User: The feature that stands out at this site is a tryptophan on a helix of the target, a pyridoxamine 5'-phosphate oxidase family protein from Micrococcaceae. I have a 69-residue minibinder posed against it.
Target sequence: MEKAGKNAVERLGPEACWDLLRSDTVGRLAVVVQRRPDIFPINYVVDGETLVFRSAVGSKFWAGLDVESALEVDGYKPRTQMAWSVVAQGKIRIVLDPLEKKAADTLGLQPWEPGEKNIYMRVIPESITGRLFHTVKPDIWKISEVDRRRSAFE
Starting binder: MSDEDFAYVLDLLSEKLAANGITAGGDATLTVKADGDRYEFVVNARSGRLRLAFDARTHRARARAEPYR

Backbone model:
């Protein structure tokens, strides 16, 4: 395996992408509604090679929704100064089947609010891509010794 | 259409799919069309198709199932 340089960008294989998606819970879902792109945050769980989330979106949203979607998740690992980004592209749908709904209840997604109906949605990726790269923190983030002395006494 | 009406229609779709032996699995599709206060929901699955018309003004629903042979 070739060692990555300090500034090299490494492409992630599918297994690594799924491992990263499983390690996180929040992403940005891109959809197309009435031919316009829209992006909103979702709290998701990986279920096999799909992603499931709860939605409060209503009929106006769904009436114009294109099935094509993309989910982006990214993170930063401070210990290694590595950043990563994974994009899963595929189709989105509402979970309608009663057995599928029951299975989704076991995924650990929390209810939105008491008494609110839960609409489960599933992203079914047709492709998954990921990047891993080293970042460099600016030196301007270092705390001066004067400031640190004051904080330590208080 | 209110979010409550939408949730009701989704539950009704689930009930009608089960009652007619139509399994809406991973390759099934849901199409939702709106014309004013009238909505048409169509579920296409390998084992059948379900159409549901909903009128948000009157809160009436009418479903038609076509299980495949």
């Amino acid at each position: 395996m070739e060692k990555a340089g300090k500034n090299a960008v490494e492409r992630l294989g599918p297994e690594a992408c799924w491992d990263l998606l499983r390690s996180d819970t929040v992403g940005r879902l891109a959809v197309v509604v009435q031919r316009r792109p829209d992006i909103f945050p979702i709290n998701y769980v990986v279920d096999g090679e799909t992603l499931v989330f709860r939605s409060a979106v209503g009929s106006k949203f769904w009436a114009g929704l294109d099935v094509e979607s993309a989910l982006e998740v990214d993170g930063y690992k401070p210990r290694t100064q590595m950043a990563w980004s994974v994009v899963a592209q595929g189709k989105i749908r509402i979970v309608l089947d009663p057995l599928e709904k029951k299975a989704a209840d076991t995924l650990g997604l929390q209810p939105w609010e008491p008494g609110e109906k839960n609409i489960y949605m599933r992203v079914i990726p047709e492709s998954i891509t990921g990047r891993l790269f080293h970042t460099v923190k600016p030196d301007i983030w270092k705390i001066s010794e004067v400031d640190r002395r004051r904080s330590a006494f208080e | 259409m209110s979010d409550e009406d939408f949730a009701y229609v989704l539950d009704l779709l689930s009930e009608k799919l089960a009652a007619n032996g139509i399994t809406a699995g991973g390759d099934a599709t849901l199409t939702v069309k709106a014309d004013g206060d009238r909505y048409e929901f169509v579920v296409n699955a390998r084992s059948g198709r379900l159409r549901l018309a909903f009128d948000a003004r009157t809160h009436r629903a009418r479903a038609r199932a076509e299980p495949y042979r």
What holds the two together at the outset?

Reply: Everything here is computed, not measured: the structures are predicted, and each comparison rests on how the modelled interface scores. In the starting model, binder F6 sits on its first helix and packs against the target's W62, G58, S59 and I119. Further along that helix, L10 and L17 cover the target's L96, D11 forms a salt bridge with target K101, and S14 hydrogen-bonds to K101 and to the backbone of L96. Strand residues L30, V32 and V43 add apolar contacts. This design is the first reference.

User: Take A7N, on the binder's first helix. Does that candidate bind better or worse than the reference?

Reply: Neither; the prediction is about the same, so the reference stays. A7 packs on the target's K117, while N7 only grazes K117 and I119. Swapping a small apolar side chain for a small polar one probably changes too little here to matter.

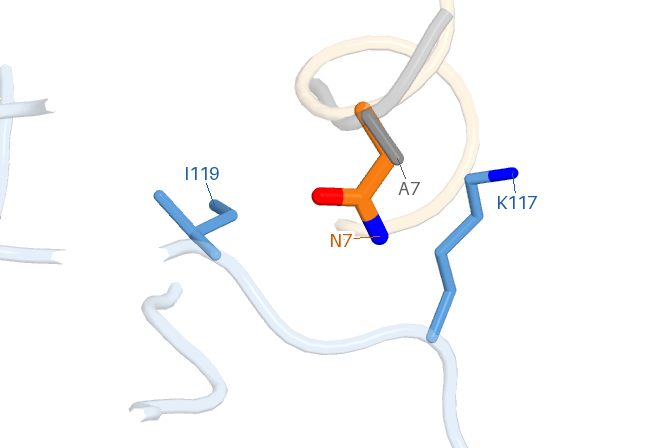
Close-up of A7N near target K117 and I119, with the old side chain gray, the new one orange and the target blue. Each close-up shows one of several predicted models, with close polar atoms joined by dashes; the discussion ignores those that don't recur across predictions.

User: Next, G26S in a binder loop together with V42I on the second strand. Which ranks higher, candidate or reference?

Reply: Neither; they look equivalent in the prediction, and the reference stays. G26 lightly touches the target's R93 and I124; S26 gains a hydrogen bond from its backbone to R93. Residue 42 has no steady contact with either side chain. The one added bond is apparently not enough to shift the ranking.

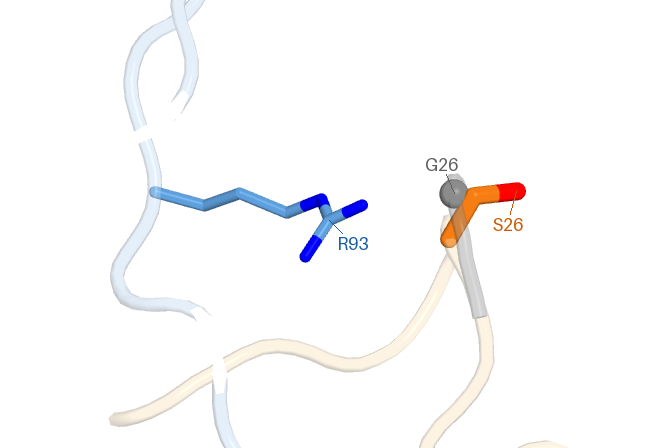
Close-up of G26S beside target R93.

User: What about A18Y, near the end of the first helix? Does it bind more tightly?

Reply: No, predicted binding is essentially unchanged, and A18 remains in the reference. Both A18 and Y18 make only slight contact with the target's P98. Elsewhere, binder D3 picks up a hydrogen bond to the backbone of S59. The larger ring seems to find little extra surface to cover.

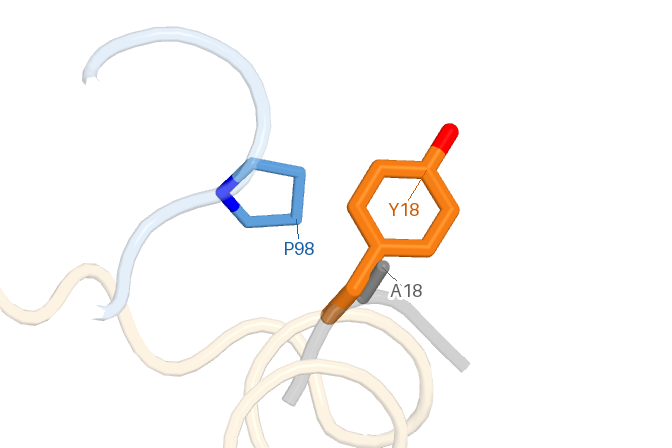
Close-up of A18Y beside target P98.

User: Now a pair: S14R on the first helix and G26D in the loop. Better or worse than the reference?

Reply: About the same, by prediction, so neither substitution is kept. R14 still bonds to the backbone of target L96, adds V95 and packs on L96, but gives up S14's hydrogen bond to K101. D26 forms a salt bridge with the target's R93 and packs on I124, and binder A24 now packs on L96. One charge pairing may offset a less suitable one, since R14 and K101 are both positive, but the pair cannot separate the two effects.

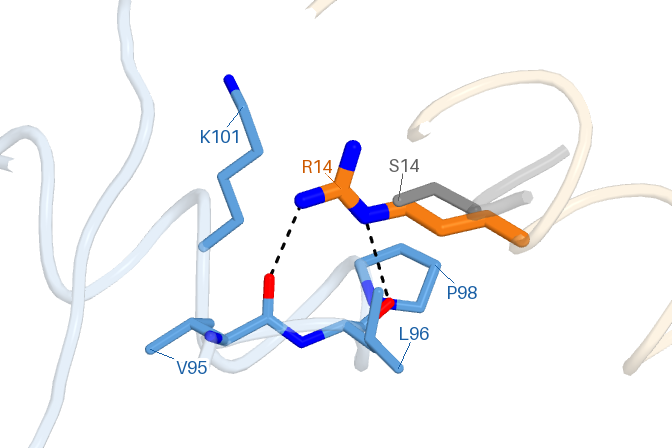
Close-up of S14R near target V95, L96, P98 and K101.

User: Consider Y39F, on the second strand. Which is the stronger binder?

Reply: The two are predicted to be equivalent, and the reference stands. Y39 just brushes the target's S59, and F39 has no steady contact. A7 also loses its packing on K117. The hydroxyl removed from residue 39 was probably contributing little.

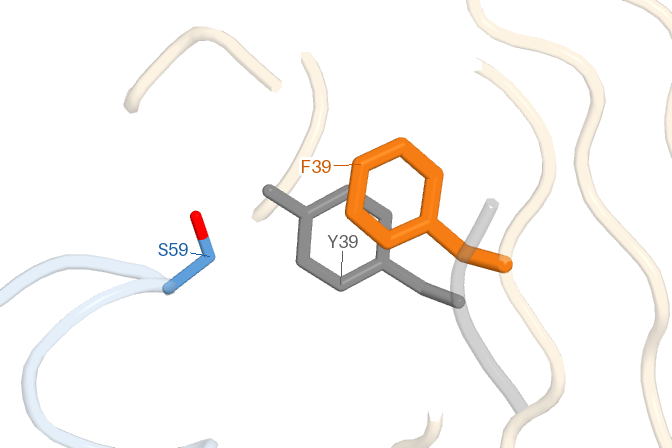
Close-up of Y39F near target S59.

User: How about M1F at the binder's start plus A34T on its first strand? Any tighter?

Reply: No, the model expects essentially unchanged binding; the reference stays. M1 packs on the target's S59 and bonds to it through its backbone, and F1 loses both contacts. A34 lightly touches A63, whereas T34 does not hold a contact. F6 drops S59 while A7 gains V57. The chain's first residue seems to be a dispensable anchor.

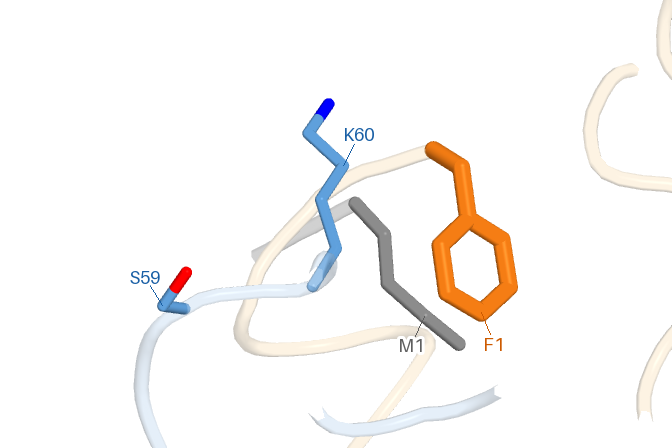
Close-up of M1F near target S59 and K60.

User: Try A24Y, in the loop after the first helix. Better or worse?

Reply: Neither, on the prediction: about the same, and not carried forward. A24 makes light contact with the target's D97 and E100, while Y24 packs on R93 and L96. The whole pose shifts, though. F6 gains V57 and L30 gains L65, but F6 loses G58 and M1 loses its contacts with S59. Gains and losses may simply cancel.

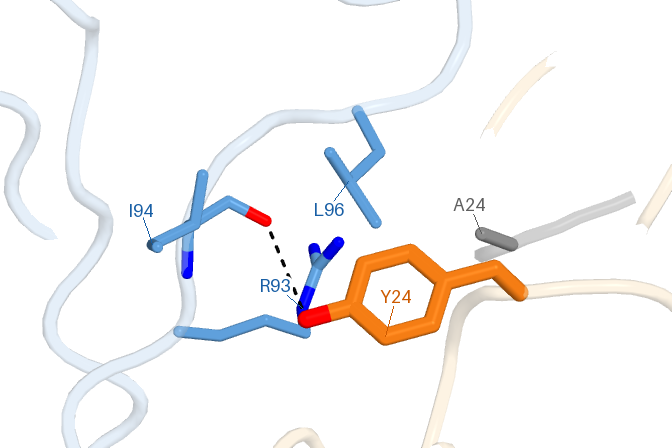
Close-up of A24Y near target R93, I94 and L96.

User: Here is A7N again, this time with A28S in the loop before the first strand. How does the pair rank?

Reply: The candidate is predicted to be far stronger, so N7 and S28 both enter the reference. Their own contacts hardly explain it: N7 only grazes the target's I119, and S28, like A28, only touches R93. The visible gains are elsewhere, with F6 packing on V57 and L30's backbone bonding to W62. A7N alone made no difference earlier, which points to S28 or to the combination, but A28S has not been modelled alone.

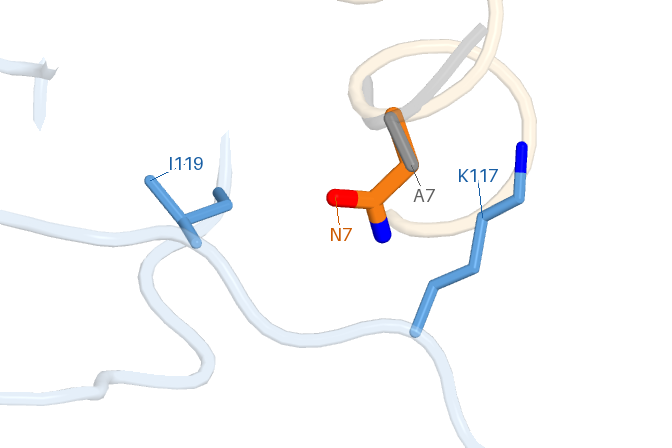
Close-up of A7N near target K117 and I119.

User: With that new reference, does L10V on the first helix bind more tightly?

Reply: No, predicted binding is essentially unchanged, and L10 stays. L10 packs on the target's I94, L96 and I119; V10 keeps only I119. Both side chains are apolar, which may be why the shorter one is tolerated.

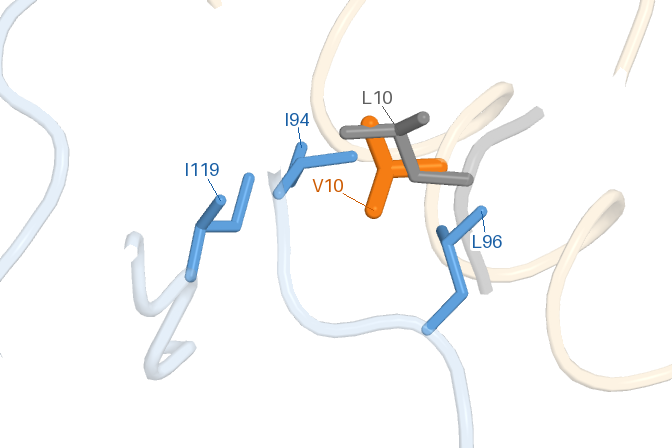
Close-up of L10V near target I94, L96 and I119.

User: And L30Y, on the first strand? Better or worse than the reference?

Reply: Far worse, by prediction, so L30 stays. Y30 actually touches more of the target: it packs on W62, R93 and L96 and bonds to the backbone of I94. But residue 30 loses its backbone bond to W62, F6 loses V57 and V43 loses L96. The bulkier ring may be disturbing its neighbours.

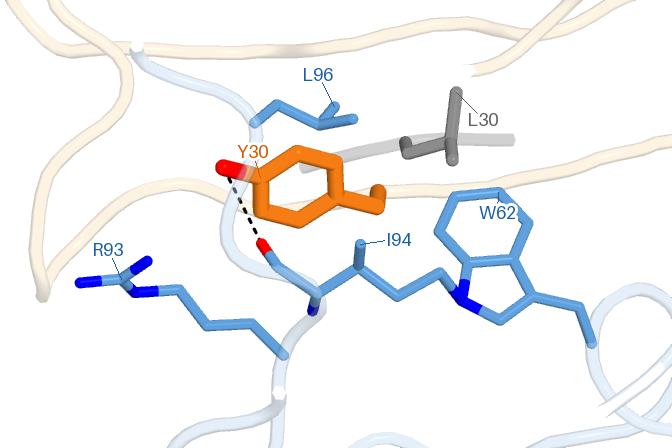
Close-up of L30Y near target W62, R93, I94 and L96.

User: Turn to S14A, on the first helix. Which binds more strongly?

Reply: The reference, according to the prediction; the candidate is plainly worse and is dropped. S14 hydrogen-bonds to the target's K101 and to the backbone of L96, but A14 merely grazes L96. F6 also loses V57, and L30 loses its contacts with W62, while L32's predecessor, V32, gains A63. Alanine cannot replace the serine's side-chain hydrogen bonds, a likely part of the cost.

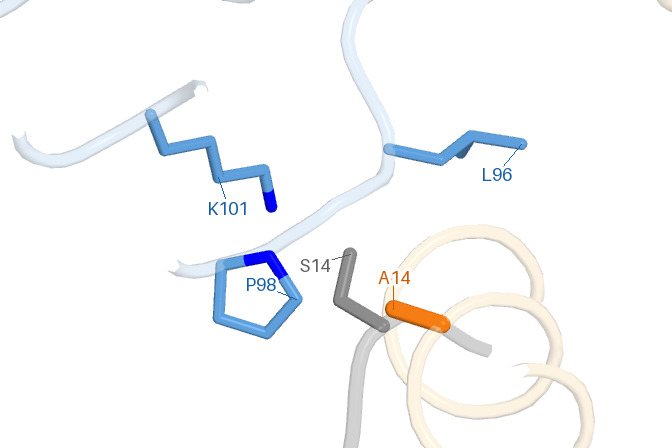
Close-up of S14A near target L96, P98 and K101.

User: Suppose position 14 becomes larger instead: S14M, with T23A in the loop. Tighter than the reference?

Reply: No; binding is predicted to be far weaker, and neither substitution is kept. M14 packs on the target's L96 and K101 but makes no hydrogen bond. A23 loses a slight contact with D97. D11's salt bridge with K101 disappears, as does F6's packing on V57, despite gains by L30 on I94 and V32 on A63. Apolar bulk seems a poor substitute for polar contact beside K101, though T23A may share the blame.

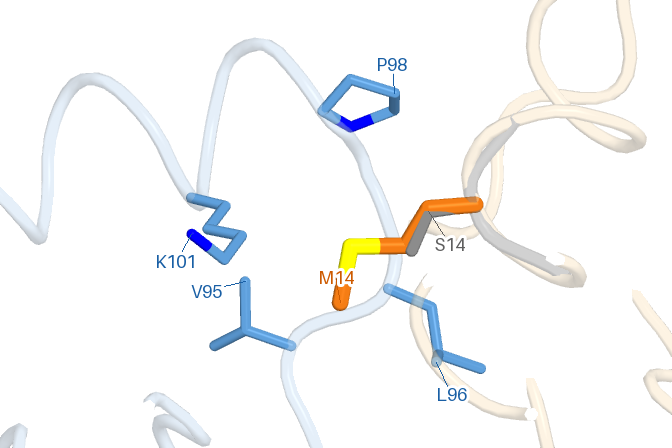
Close-up of S14M near target V95, L96, P98 and K101.

User: What does V32L do, on the first strand? Better or worse?

Reply: Better than the reference, by prediction, so L32 is carried forward. V32 only touches the target's W62, while L32 packs on S59 and A63. The backbone of binder G25 also gains a hydrogen bond to R93. The longer apolar side chain probably covers more of the target's helix.

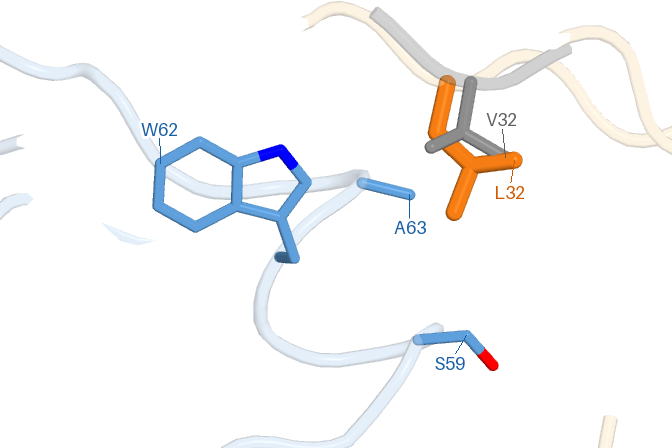
Close-up of V32L near target S59, W62 and A63.

User: Now A24L in the loop with L32E on the strand. How does that rank?

Reply: The reference is predicted to bind far more strongly, and both substitutions are dropped. The model does not settle on a trustworthy arrangement, so the new contacts cannot be read. What is at stake is L32's packing on the target's S59 and A63, and A24's light touches around L96. A negative charge in place of an apolar side chain is a plausible problem, but the pair leaves the blame unassigned.

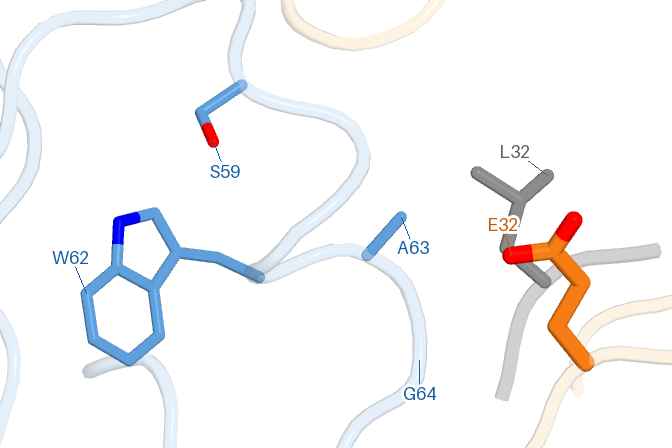
Close-up of L32E near target S59, W62, A63 and G64.

User: S14R again, but alone on the current reference. Does it bind more tightly?

Reply: No; predicted binding is far weaker, so S14 stays. R14 packs on the target's L96 and bonds to the backbone of V95 and L96, yet loses the hydrogen bond to K101. D11's salt bridge with K101 and G25's backbone bond to R93 go too. Placing a positive side chain near positive K101 is a likely handicap.

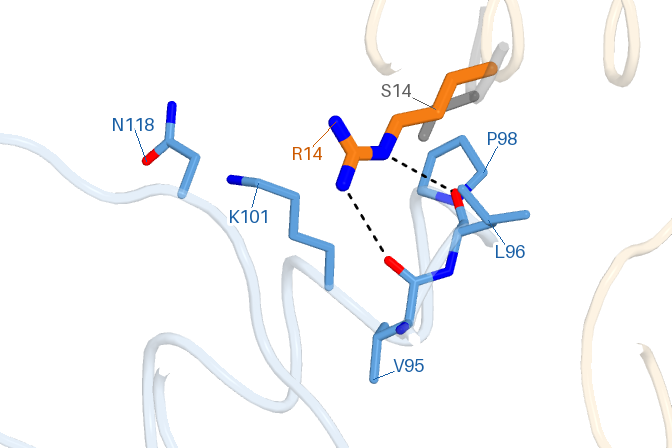
Close-up of S14R near target V95, L96, P98, K101 and N118.

User: F6Y adds just a hydroxyl to the helix phenylalanine. Better or worse?

Reply: Far worse than the reference, by prediction, and F6 stays. F6 packs on the target's V57, G58, S59, W62 and I119. With Y6, no reliable placement emerges, so its contacts say nothing firm. The added polar group may suit these largely apolar surroundings badly.

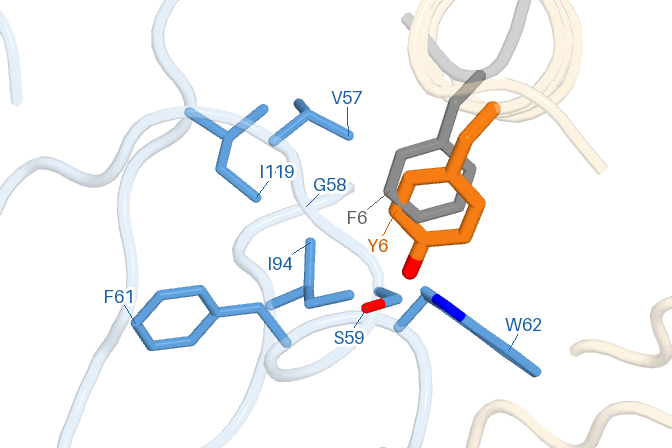
Close-up of F6Y near target V57, G58, S59, F61, W62, I94 and I119.

User: And F6V with D11N, both on the first helix? Which is stronger?

Reply: The reference, by a large predicted margin; neither substitution is kept. V6 retains only the target's V57 and W62, and N11 merely touches K101 where D11 forms a salt bridge. M1 loses S59 and L10 loses I94, while L30 gains L65. Lost aromatic surface and lost charge pairing could both contribute, and this pair does not separate them.

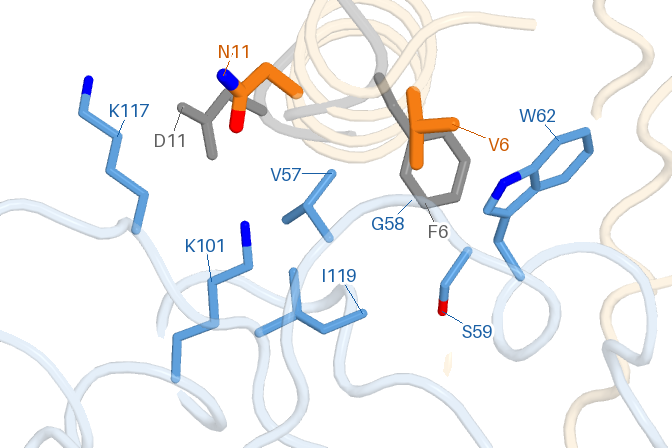
Close-up of F6V and D11N near target V57, G58, S59, W62, K101, K117 and I119.

User: L17Y, further along that helix: is it any tighter?

Reply: No; it is predicted to be far weaker, and L17 stays. Y17 keeps the packing on the target's L96 and adds D97, while L13 gains L96 and L30 gains I94. Against that, D11 loses its salt bridge with K101 and L30 its backbone bond to W62. The larger ring probably fits less well there.

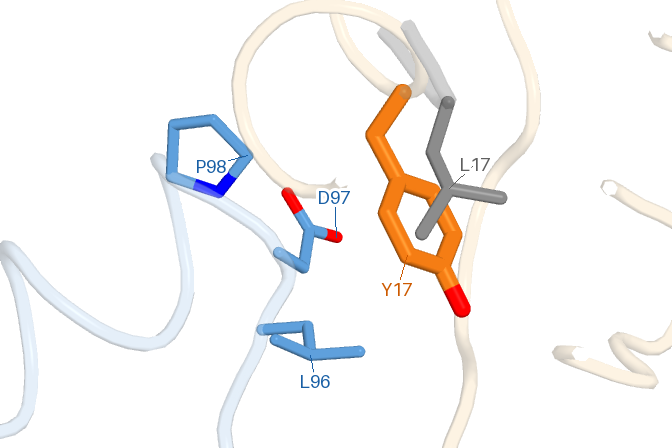
Close-up of L17Y near target L96, D97 and P98.

User: Finally for the loop, G26Y. Better or worse than the reference?

Reply: Far better, by prediction, so Y26 is carried forward. G26 barely meets the target's R93 and I124. Y26 packs on T50, E100, R122 and I124 and hydrogen-bonds to R122, while A24's backbone gains a bond to R93. A large aromatic side chain with a polar group probably suits this mixed surface.

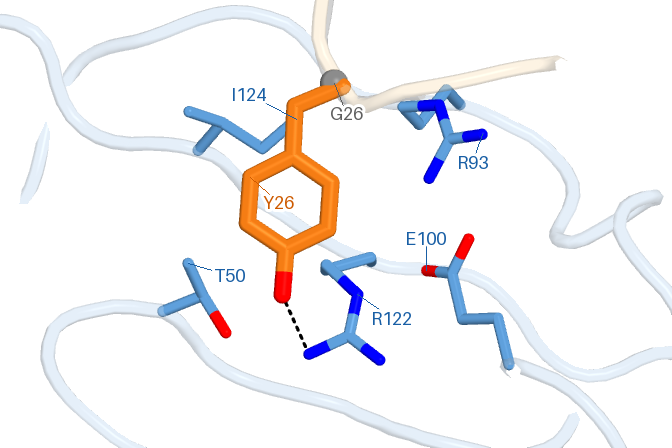
Close-up of G26Y near target T50, R93, E100, R122 and I124.

User: Which design is best overall, and what does this target want from a binder?

Reply: The best is the last reference, carrying A7N, A28S, V32L and G26Y, and predicted to bind far more strongly than the start.
Best binder: MSDEDFNYVLDLLSEKLAANGITAGYDSTLTLKADGDRYEFVVNARSGRLRLAFDARTHRARARAEPYR

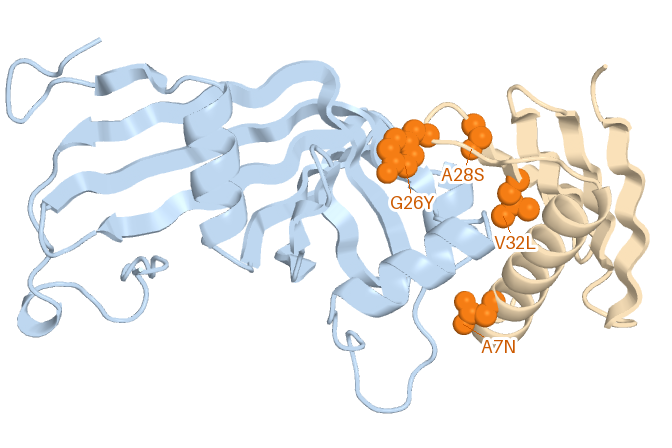
The whole final complex, with the target pale blue, the binder pale orange and the side chains changed from the start shown as orange spheres.

The predictions favor an apolar core around the target's W62 and L96. Position 6 wants phenylalanine: tyrosine fares far worse, as does valine when paired with D11N. Leucine suits positions 17 and 30, where tyrosine is costly, and position 32, where it beats valine. Position 10 needs an apolar side chain, but leucine and valine do equally well.

Beside K101, the predictions favor serine at 14, with its small size and hydrogen bonds. Alanine, methionine (alongside T23A) and arginine alone all lose ground; arginine broke even only with G26D, on the starting design. Aspartate at 11 offers K101 an opposite charge, though its replacement was modelled only alongside F6V.

At 26, tyrosine reaches across to R122 and I124. Serine and aspartate brought no gain there, though each came with another substitution. N7 and S28 are best kept together, since their benefit is unexplained. Positions 1, 18 and 39 look tolerant. The main things to avoid are polar groups in the W62 pocket, bulky rings at 17 or 30, and positive charge near K101.